Nanobody design against a Pseudomonas DUF1090 domain-containing protein

Target sequence: MRVFAACLPSVLLIQPMTASAAEARSTVPDDVSSYVIKRNNCDSLRGDIPEQDPADPDNIHRLASEANKYCKGTDQQLKQLKEKYAENESVLKRLSGYEEHIEADMSQ

Starting nanobody, numbered sequentially along the chain: EVQLVESGGGVVQPGGSLRLSCVASRITVSDNVMAWYRQTPGNQRDWLATILIDGNTIYADSVKGRFTVSRDNAKNTVYLQMNSLRPEDTALYYCRDKTGSYWGQGTLVTVSS

Structure prediction before any mutation:
Amino acid sequence: MRVFAACLPSVLLIQPMTASAAEARSTVPDDVSSYVIKRNNCDSLRGDIPEQDPADPDNIHRLASEANKYCKGTDQQLKQLKEKYAENESVLKRLSGYEEHIEADMSQ
Amino acid sequence: EVQLVESGGGVVQPGGSLRLSCVASRITVSDNVMAWYRQTPGNQRDWLATILIDGNTIYADSVKGRFTVSRDNAKNTVYLQMNSLRPEDTALYYCRDKTGSYWGQGTLVTVSS
């Protein structure tokens, strides 16, 4: 008599993990979301500066001033968020696309 | 796939106004940095205006005070209001999602007397 032949019901009970996976459709934590907004603004502005005419200092200065507002502190914030969420694969994947140590290039 | 569709281009006299629209699909305009560029034949695309995720706006010197970028989140649309148009504003105008690096196909603006 195979008593363990009834193990299929136990495997099928893993269905609740599918429901937990469905709940993983939730947005990232608020501090990660705020960082993403700030960093995406930072990356867009700092990426614009090399596209400008070097002889047109007004556009470059305007873009650099605005980029500094968004980029300041983002190197440390990224490090801290990766440490805080070290066990959260979804958050780490979301943060993995950001270049580290970008503020050194922003120094005036 | 992300699509950006510009419209509202046309022929206008100097001193006139036009409003360009950029309707986005597969992205949300308020979650992305959106920008307007223009291009004349034989030249690279020139940056004109940016609207940031928080709604803050930035303009190139050549258009500041004449052009206004805005968005309508309910319509998923970015606008470029162009006032006091000059013949040198004649160009193909592009919308860009700077966050994802996507471009529209462009809309032609012709300013001529």
């Amino acid at each position: 008599m195979r008593v363990f032949a009834a193990c299929l019901p136990s495997v099928l009970l893993i269905q609740p993990m599918t429901a937990s996976a469905a709940e993983a459709r939730s947005t990232v934590p608020d501090d990660v979301s705020s960082y993403v907004i700030k960093r995406n603004n930072c990356d867009s502005l700092r990426g614009d500066i090399p596209e400008q005419d070097p002889a047109d200092p007004d556009n470059i200065h305007r873009l650099a001033s605005e980029a500094n507002k968004y980029c300041k502190g983002t190197d440390q914030q990224l490090k801290q968020l990766k440490e805080k969420y070290a066990e959260n694969e979804s958050v780490l994947k979301r943060l993995s696309g950001y270049e580290e140590h970008i503020e050194a290039d922003m120094s005036q | 796939e992300v699509q950006l569709v510009e419209s509202g281009g046309g022929v206008v006299q100097p001193g006139g106004s036009l409003r360009l629209s950029c309707v986005a699909s597969r992205i949300t305009v308020s979650d992305n940095v959106m920008a307007w560029y223009r291009q004349t034949p034989g030249n690279q695309r020139d940056w004109l205006a940016t609207i940031l995720i928080d709604g803050n706006t930035i303009y190139a010197d050549s258009v500041k005070g004449r052009f206004t970028v805005s968005r309508d989140n309910a319509k998923n649309t970015v606008y470029l209001q162009m006032n006091s148009l000059r013949p040198e504003d004649t160009a193909l105008y592009y919308c860009r999602d700077k966050t994802g690096s996507y471009w529209g196909q462009g809309t032609l603006v012709t300013v001529s007397s």

All structures and binding effects described here are computed predictions, not experimental measurements.

Variant 1. T99P mutates a CDR3 threonine that only grazes the target's N40 and S44. Predicted binding is improved, and this becomes the baseline. The proline makes no persistent contact, so it may help by restricting the loop's backbone. Elsewhere, binder D61 no longer sits near the like-charged target D56, and binder K98 stops packing against target S44.

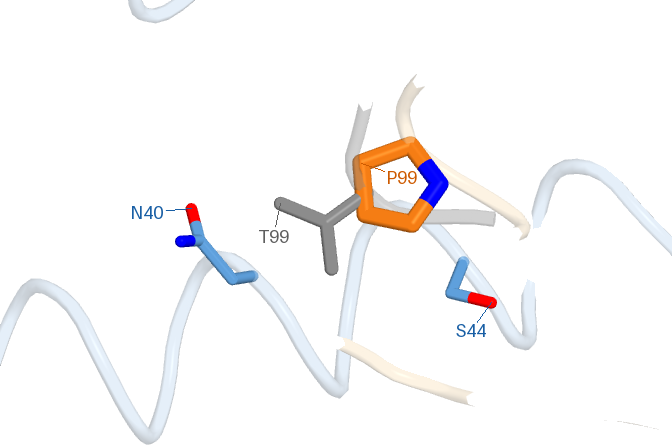
T99P near target N40 and S44, with the old side chain in gray, the new one in orange and target residues in blue. These views use one predicted model apiece and draw its polar contacts as dashes; a bond that most other predictions lack is treated as absent in the text.

Variant 2. R96N replaces a CDR3 arginine that forms a salt bridge with target E51. Computed binding is essentially unchanged, and the baseline keeps R96. The asparagine has no lasting partner. Binder Y37 and Q44 gain packing against target D48 and D53, respectively, while CDR2 loses contacts with target N41, R62 and Y70. The salt bridge appears dispensable, or else the rearrangement makes up for it.

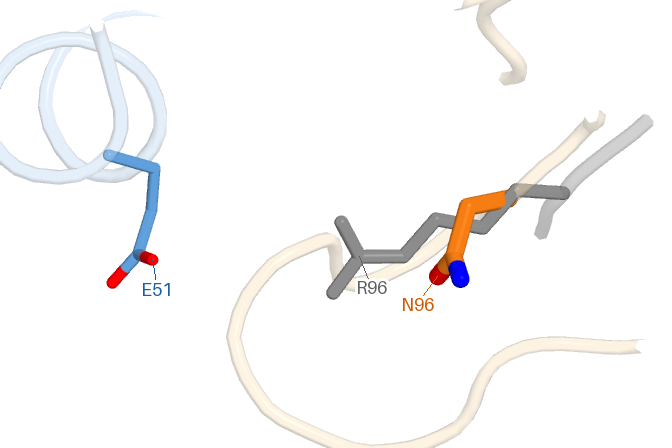
R96N beside target E51.

Variant 3. L52A shortens a CDR2 leucine that rests against target N41, L45 and Y70. The calculation strongly disfavors it, and the leucine stays. Alanine only brushes N41 and Y70 and no longer reaches L45. A lone methyl group probably leaves this partly hydrophobic patch between two target helices underfilled, with nothing gained in return.

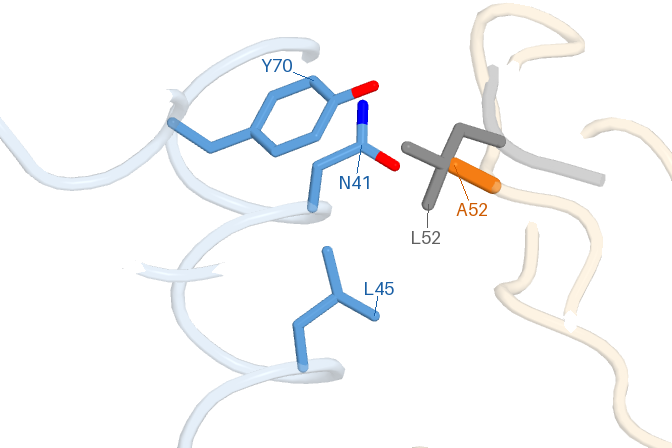
L52A with target N41, L45 and Y70.

Variant 4. K98S exchanges a CDR3 lysine, salt-bridged to target D48, for serine. The predicted effect is positive, and the baseline now carries T99P and K98S. Serine keeps D48 as a partner through a hydrogen bond. The binder's framework W47 gains a backbone hydrogen bond to target N59 and packing against target R62, although CDR2 gives up some contacts. A short hydroxyl side chain may satisfy the aspartate with less loss of flexibility than a long lysine.

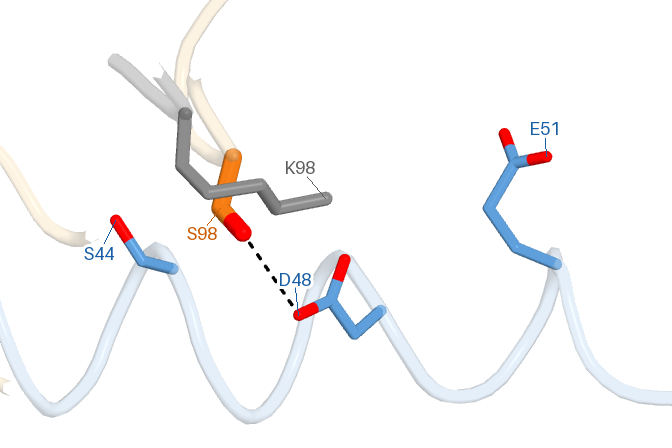
K98S with target S44, D48 and E51.

Variant 5. S98T adds a methyl group to the binder serine that hydrogen-bonds to target D48. Predicted binding stays about level, so serine is retained. Threonine makes a backbone hydrogen bond with target S44 in place of the bond to D48. The position seems to accept either small hydroxyl residue, with one polar contact standing in for another.

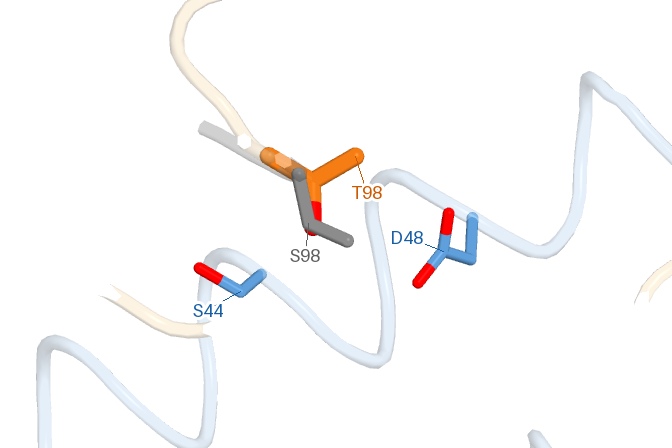
S98T beside target S44 and D48.

Variant 6. R96W replaces the CDR3 arginine, which in the current baseline forms salt bridges with target D48 and E51 and also packs against E51. Computed binding goes down, and the mutation is dropped. Tryptophan lies against target D48, I49 and P50, and binder S98 gains a hydrogen bond to target S44, but binder W47 loses its backbone bond to target N59. Since asparagine was tolerated earlier, the bulky ring is a likelier cause than the missing charge.

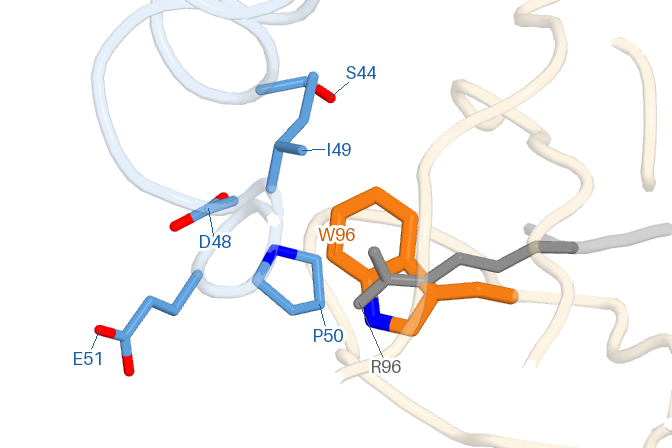
R96W among target S44, D48, I49, P50 and E51.

Variant 7. V33P alters a CDR1 valine that packs against target N41 and S44. The calculation shows no clear preference, and the baseline keeps valine. Proline holds on to S44 but not N41, which binder I53 now packs against. Proline is nonpolar and close to valine in size, which may let it fill much the same space.

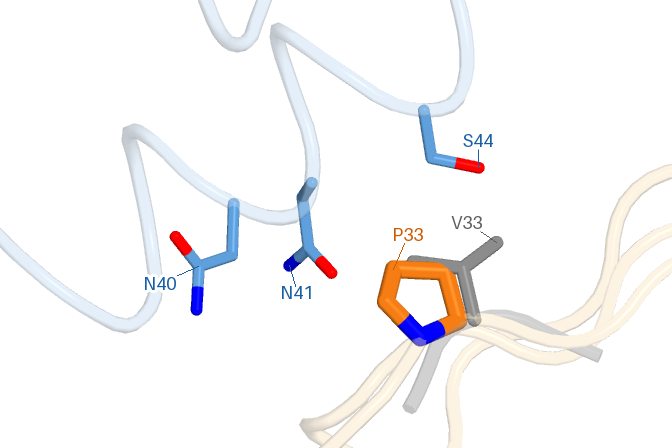
V33P with target N40, N41 and S44.

Variant 8. D54K reverses the charge of a CDR2 aspartate that makes only glancing contact with target I37, N41 and Y70. Predicted binding is much weaker, and D54 is kept. The variant yields no reliable bound structure, and the aspartate's faint contacts do not explain so large a loss. Repulsion from nearby target K38 is one possibility.

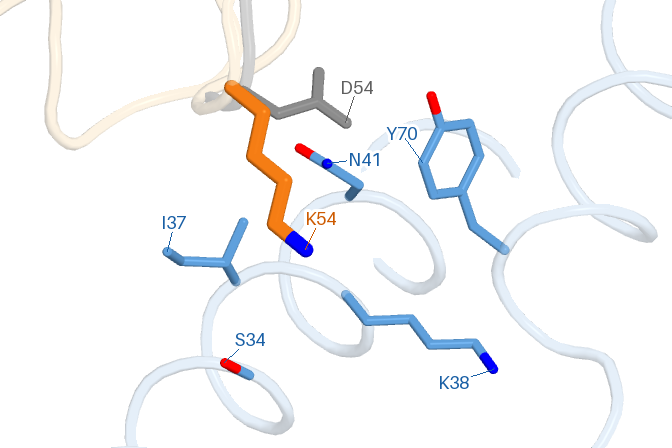
D54K laid onto the baseline's pose, with target S34, I37, K38, N41 and Y70.

Variant 9. L52P puts proline in place of the CDR2 leucine that contacts target N41, L45 and Y70. Predicted binding is about the same, so the baseline stands. Of those three, proline packs only against Y70, but binder T50 takes over the contact with L45. Binder D31 also reaches target A22, and binder D54 forms a salt bridge with target R25. These additions, absent with alanine, probably offset the smaller side chain.

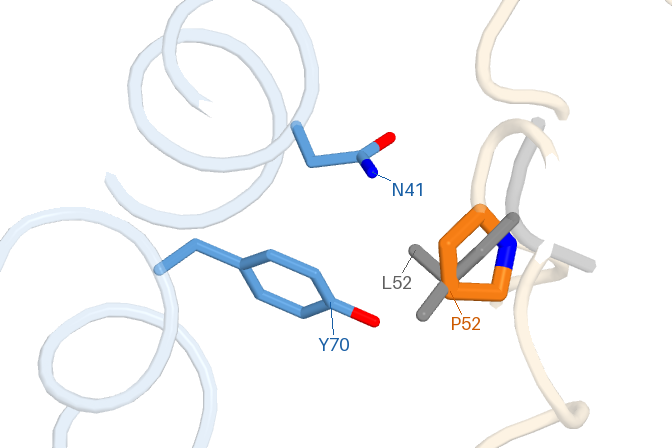
L52P near target N41 and Y70, with the old binder laid onto the new pose.

Variant 10. S98G removes the CDR3 side chain that hydrogen-bonds to target D48. The predicted effect is strongly negative, and serine remains. Glycine makes only marginal contact with target S44 and D48, and binder R96 stops packing against target E51. Unlike serine or threonine, glycine has no hydroxyl to offer, and it may also leave the loop too mobile.

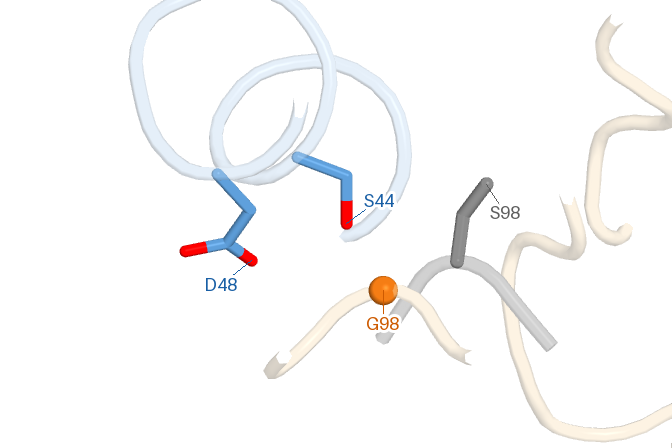
S98G beside target S44 and D48.

Variant 11. R96G strips away the CDR3 arginine that pairs with target D48 and E51. Computed binding hardly moves, and the baseline is left as it is. Glycine has no stable contact of its own, but binder S98 gains a hydrogen bond to the backbone of target S44, and binder P99 packs against target D48. Again the salt bridges seem replaceable, perhaps because the rest of the loop adjusts.

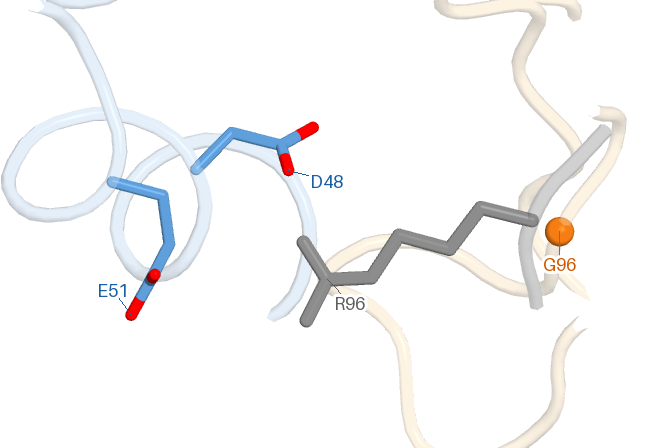
R96G with target D48 and E51.

Variant 12. R96P places proline at the same CDR3 position, where arginine bridges to target D48 and E51. The calculation favors it, and R96P joins K98S and T99P in the baseline. The proline has no consistent contact with the target, and binder Y37 loses a hydrogen bond to target D48, so the contacts do not account for the gain. Because asparagine and glycine were merely neutral, proline's constraint on the backbone is a more plausible reason than removal of the arginine.

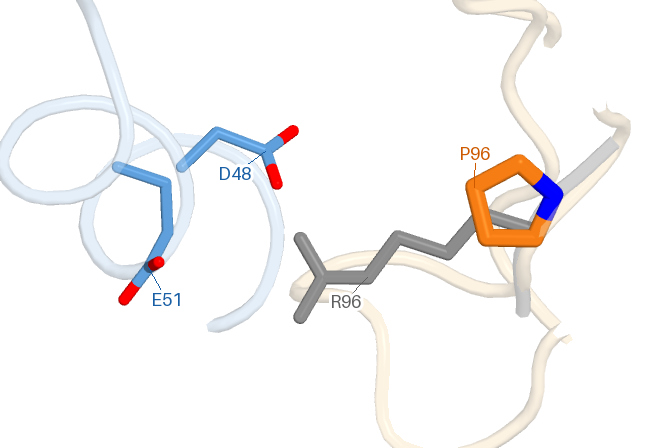
R96P with target D48 and E51.

Variant 13. V33S introduces a hydroxyl where the CDR1 valine packs against target N41 and S44. Predicted binding is reduced, and the mutation is not carried forward. Serine hydrogen-bonds to N41, and binder Y37 switches its hydrogen bond from target Q52 to D48. Binder D46 and S98 also gain contacts. The new interactions apparently fail to repay the loss of valine's nonpolar packing.

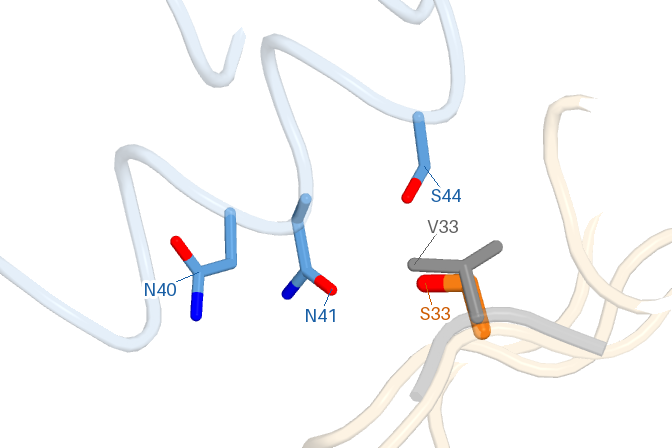
V33S with target N40, N41 and S44.

Variant 14. P99T restores the original CDR3 threonine in place of a proline that now packs against target G47. Computed binding goes down sharply, so proline stays. Threonine finds no steady partner, binder S98 loses its hydrogen bonds with target S44 and D48, and binder Y37 loses its bond to target Q52. This suggests that P99 both covers the helix surface left open by glycine and holds its neighbor S98 in position.

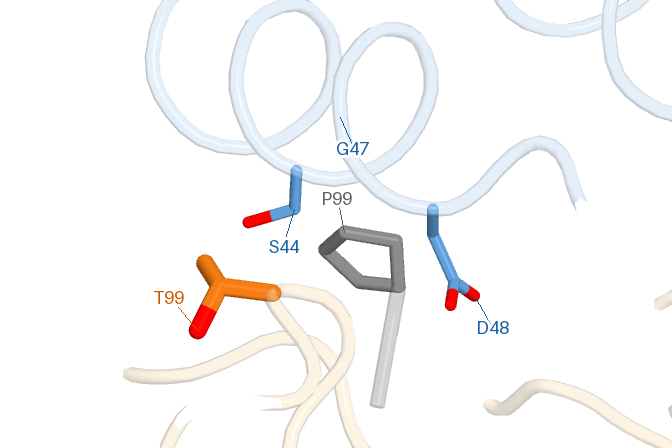
P99T with target S44, G47 and D48.

Variant 15. V33A trims the CDR1 valine that lies against target N41 and S44. The predicted effect is large and negative, and valine is retained. Alanine makes a backbone hydrogen bond with N41 and packs against target L45. Binder Y37 trades target Q52 for D48, while binder D46 and N56 lose hydrogen bonds to target N59 and Y70, respectively. The smaller residue may let the nanobody settle differently, at a cost across the interface.

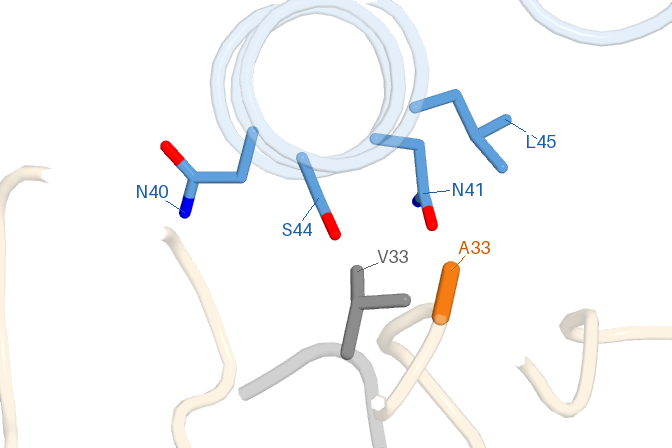
V33A with target N40, N41, S44 and L45.

Variant 16. L52Y substitutes an aromatic ring for the CDR2 leucine nestled against target N41, L45 and Y70. Predicted binding is far weaker, and the baseline is unchanged. No dependable pose emerges, so new contacts cannot be assigned. Tyrosine is probably too long and rigid for the space that leucine occupies.

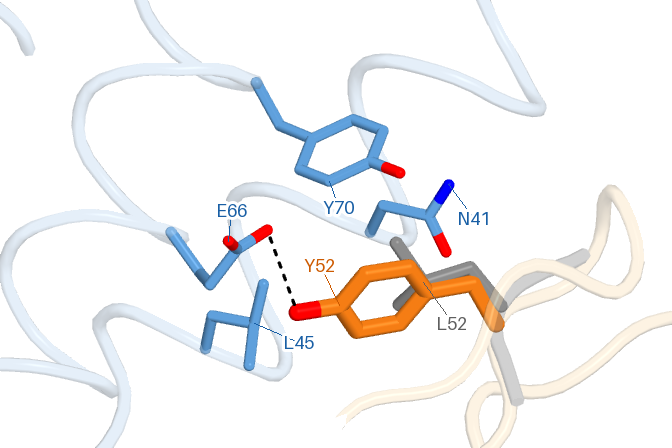
L52Y with target N41, L45, E66 and Y70.

Variant 17. V33D brings a negative charge to the CDR1 position that packs against target N41 and S44. It is heavily disfavored by the calculation and is set aside. The model cannot place this variant on the target with confidence. Aspartate would lose valine's nonpolar packing and probably bury a carboxylate with no positive partner.

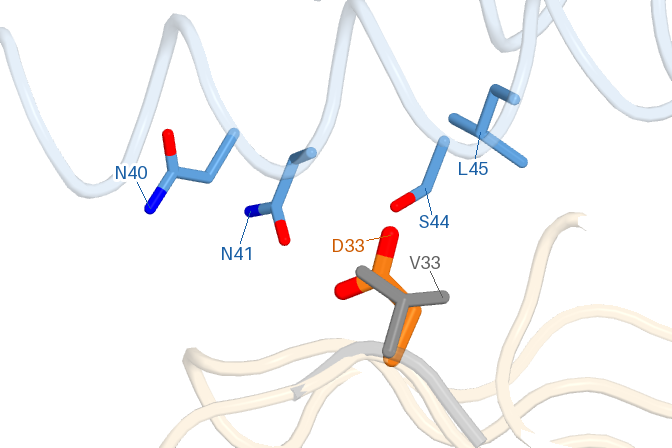
V33D laid onto the baseline's pose, with target N40, N41, S44 and L45.

Variant 18. L52H swaps the CDR2 leucine at the target's N41, L45 and Y70 patch for histidine. Computed binding falls steeply, and leucine is kept. As with tyrosine, there is no trustworthy complex to inspect. A flat, polar ring likely matches this patch poorly in both shape and chemistry.

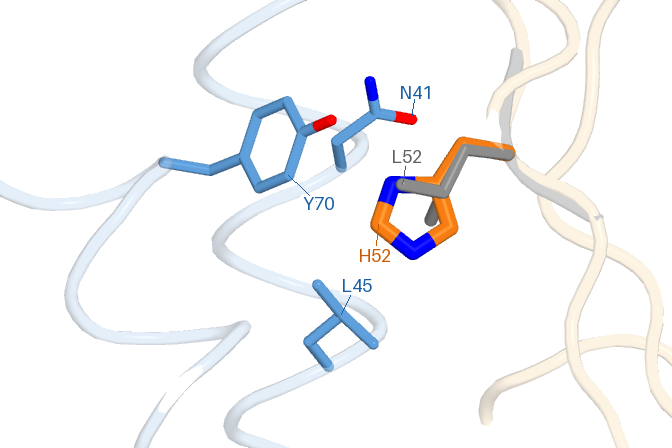
L52H laid onto the baseline's pose, with target N41, L45 and Y70.

Variant 19. V33I lengthens the CDR1 valine that contacts target N41 and S44 by one carbon. Predicted binding is greatly reduced, and the baseline keeps valine. Isoleucine still packs against S44 but no longer against N41, a pattern that proline showed without penalty, so the contacts alone do not explain the loss. The space may simply be too tight for the extra carbon.

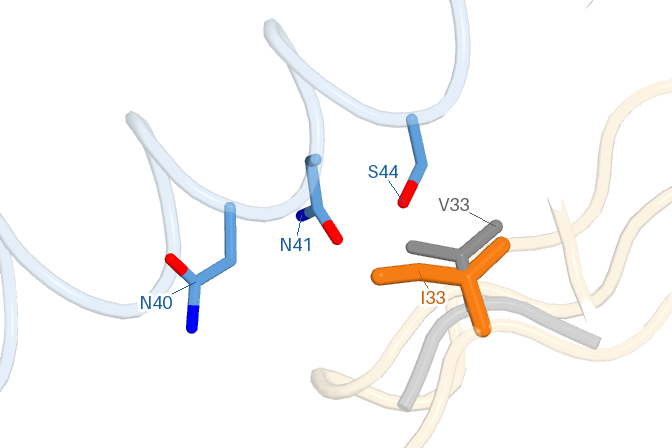
V33I with target N40, N41 and S44.

The best design overall is variant 12, which carries R96P, K98S and T99P, all in CDR3. Its predicted binding is much stronger than that of the starting nanobody, and its interface is modelled with confidence.

Final sequence: EVQLVESGGGVVQPGGSLRLSCVASRITVSDNVMAWYRQTPGNQRDWLATILIDGNTIYADSVKGRFTVSRDNAKNTVYLQMNSLRPEDTALYYCPDSPGSYWGQGTLVTVSS

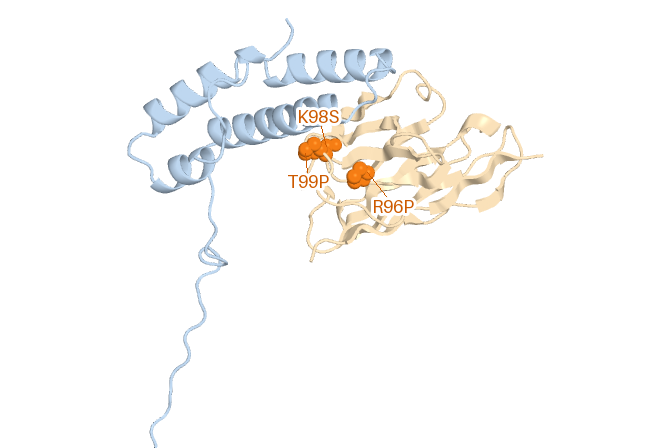
The whole final complex, with the target in pale blue, the binder in pale orange and the side chains that differ from the start as orange spheres.

Against this mostly helical site, the predictions favor closely fitting nonpolar side chains around target N41, S44, L45 and Y70. Binder position 33 prefers valine and tolerates proline, while smaller, larger or charged replacements lower predicted binding. Position 52 suits leucine, with proline matching it alongside compensating contacts. Alanine, tyrosine and histidine are best avoided there, as is lysine at position 54.

Along target S44, G47 and D48, the predictions favor a compact and presumably stiffer CDR3, with prolines at binder positions 96 and 99 and a small hydroxyl residue, serine or threonine, at 98. Although target D48 and E51 are acidic, the best design does without the arginine and lysine that first paired with them. Tryptophan at 96, glycine at 98 and a return to threonine at 99 are all disfavored.

The rest of the modelled interface comes from CDR2 and the framework. Binder I53 contacts target I37, N40 and N41, binder N56 hydrogen-bonds to target Y70, and binder I58 packs against target L45, R62 and E66. Binder W47 lies against target N59, R62 and L63, while binder Y37, Q44 and D46 meet target Q52, D53 and N59, respectively. Binder D46, D61 and K64 also remain near like charges on target D56, D58 and R62. None of these binder positions was mutated, so the predictions do not establish which side chains they prefer.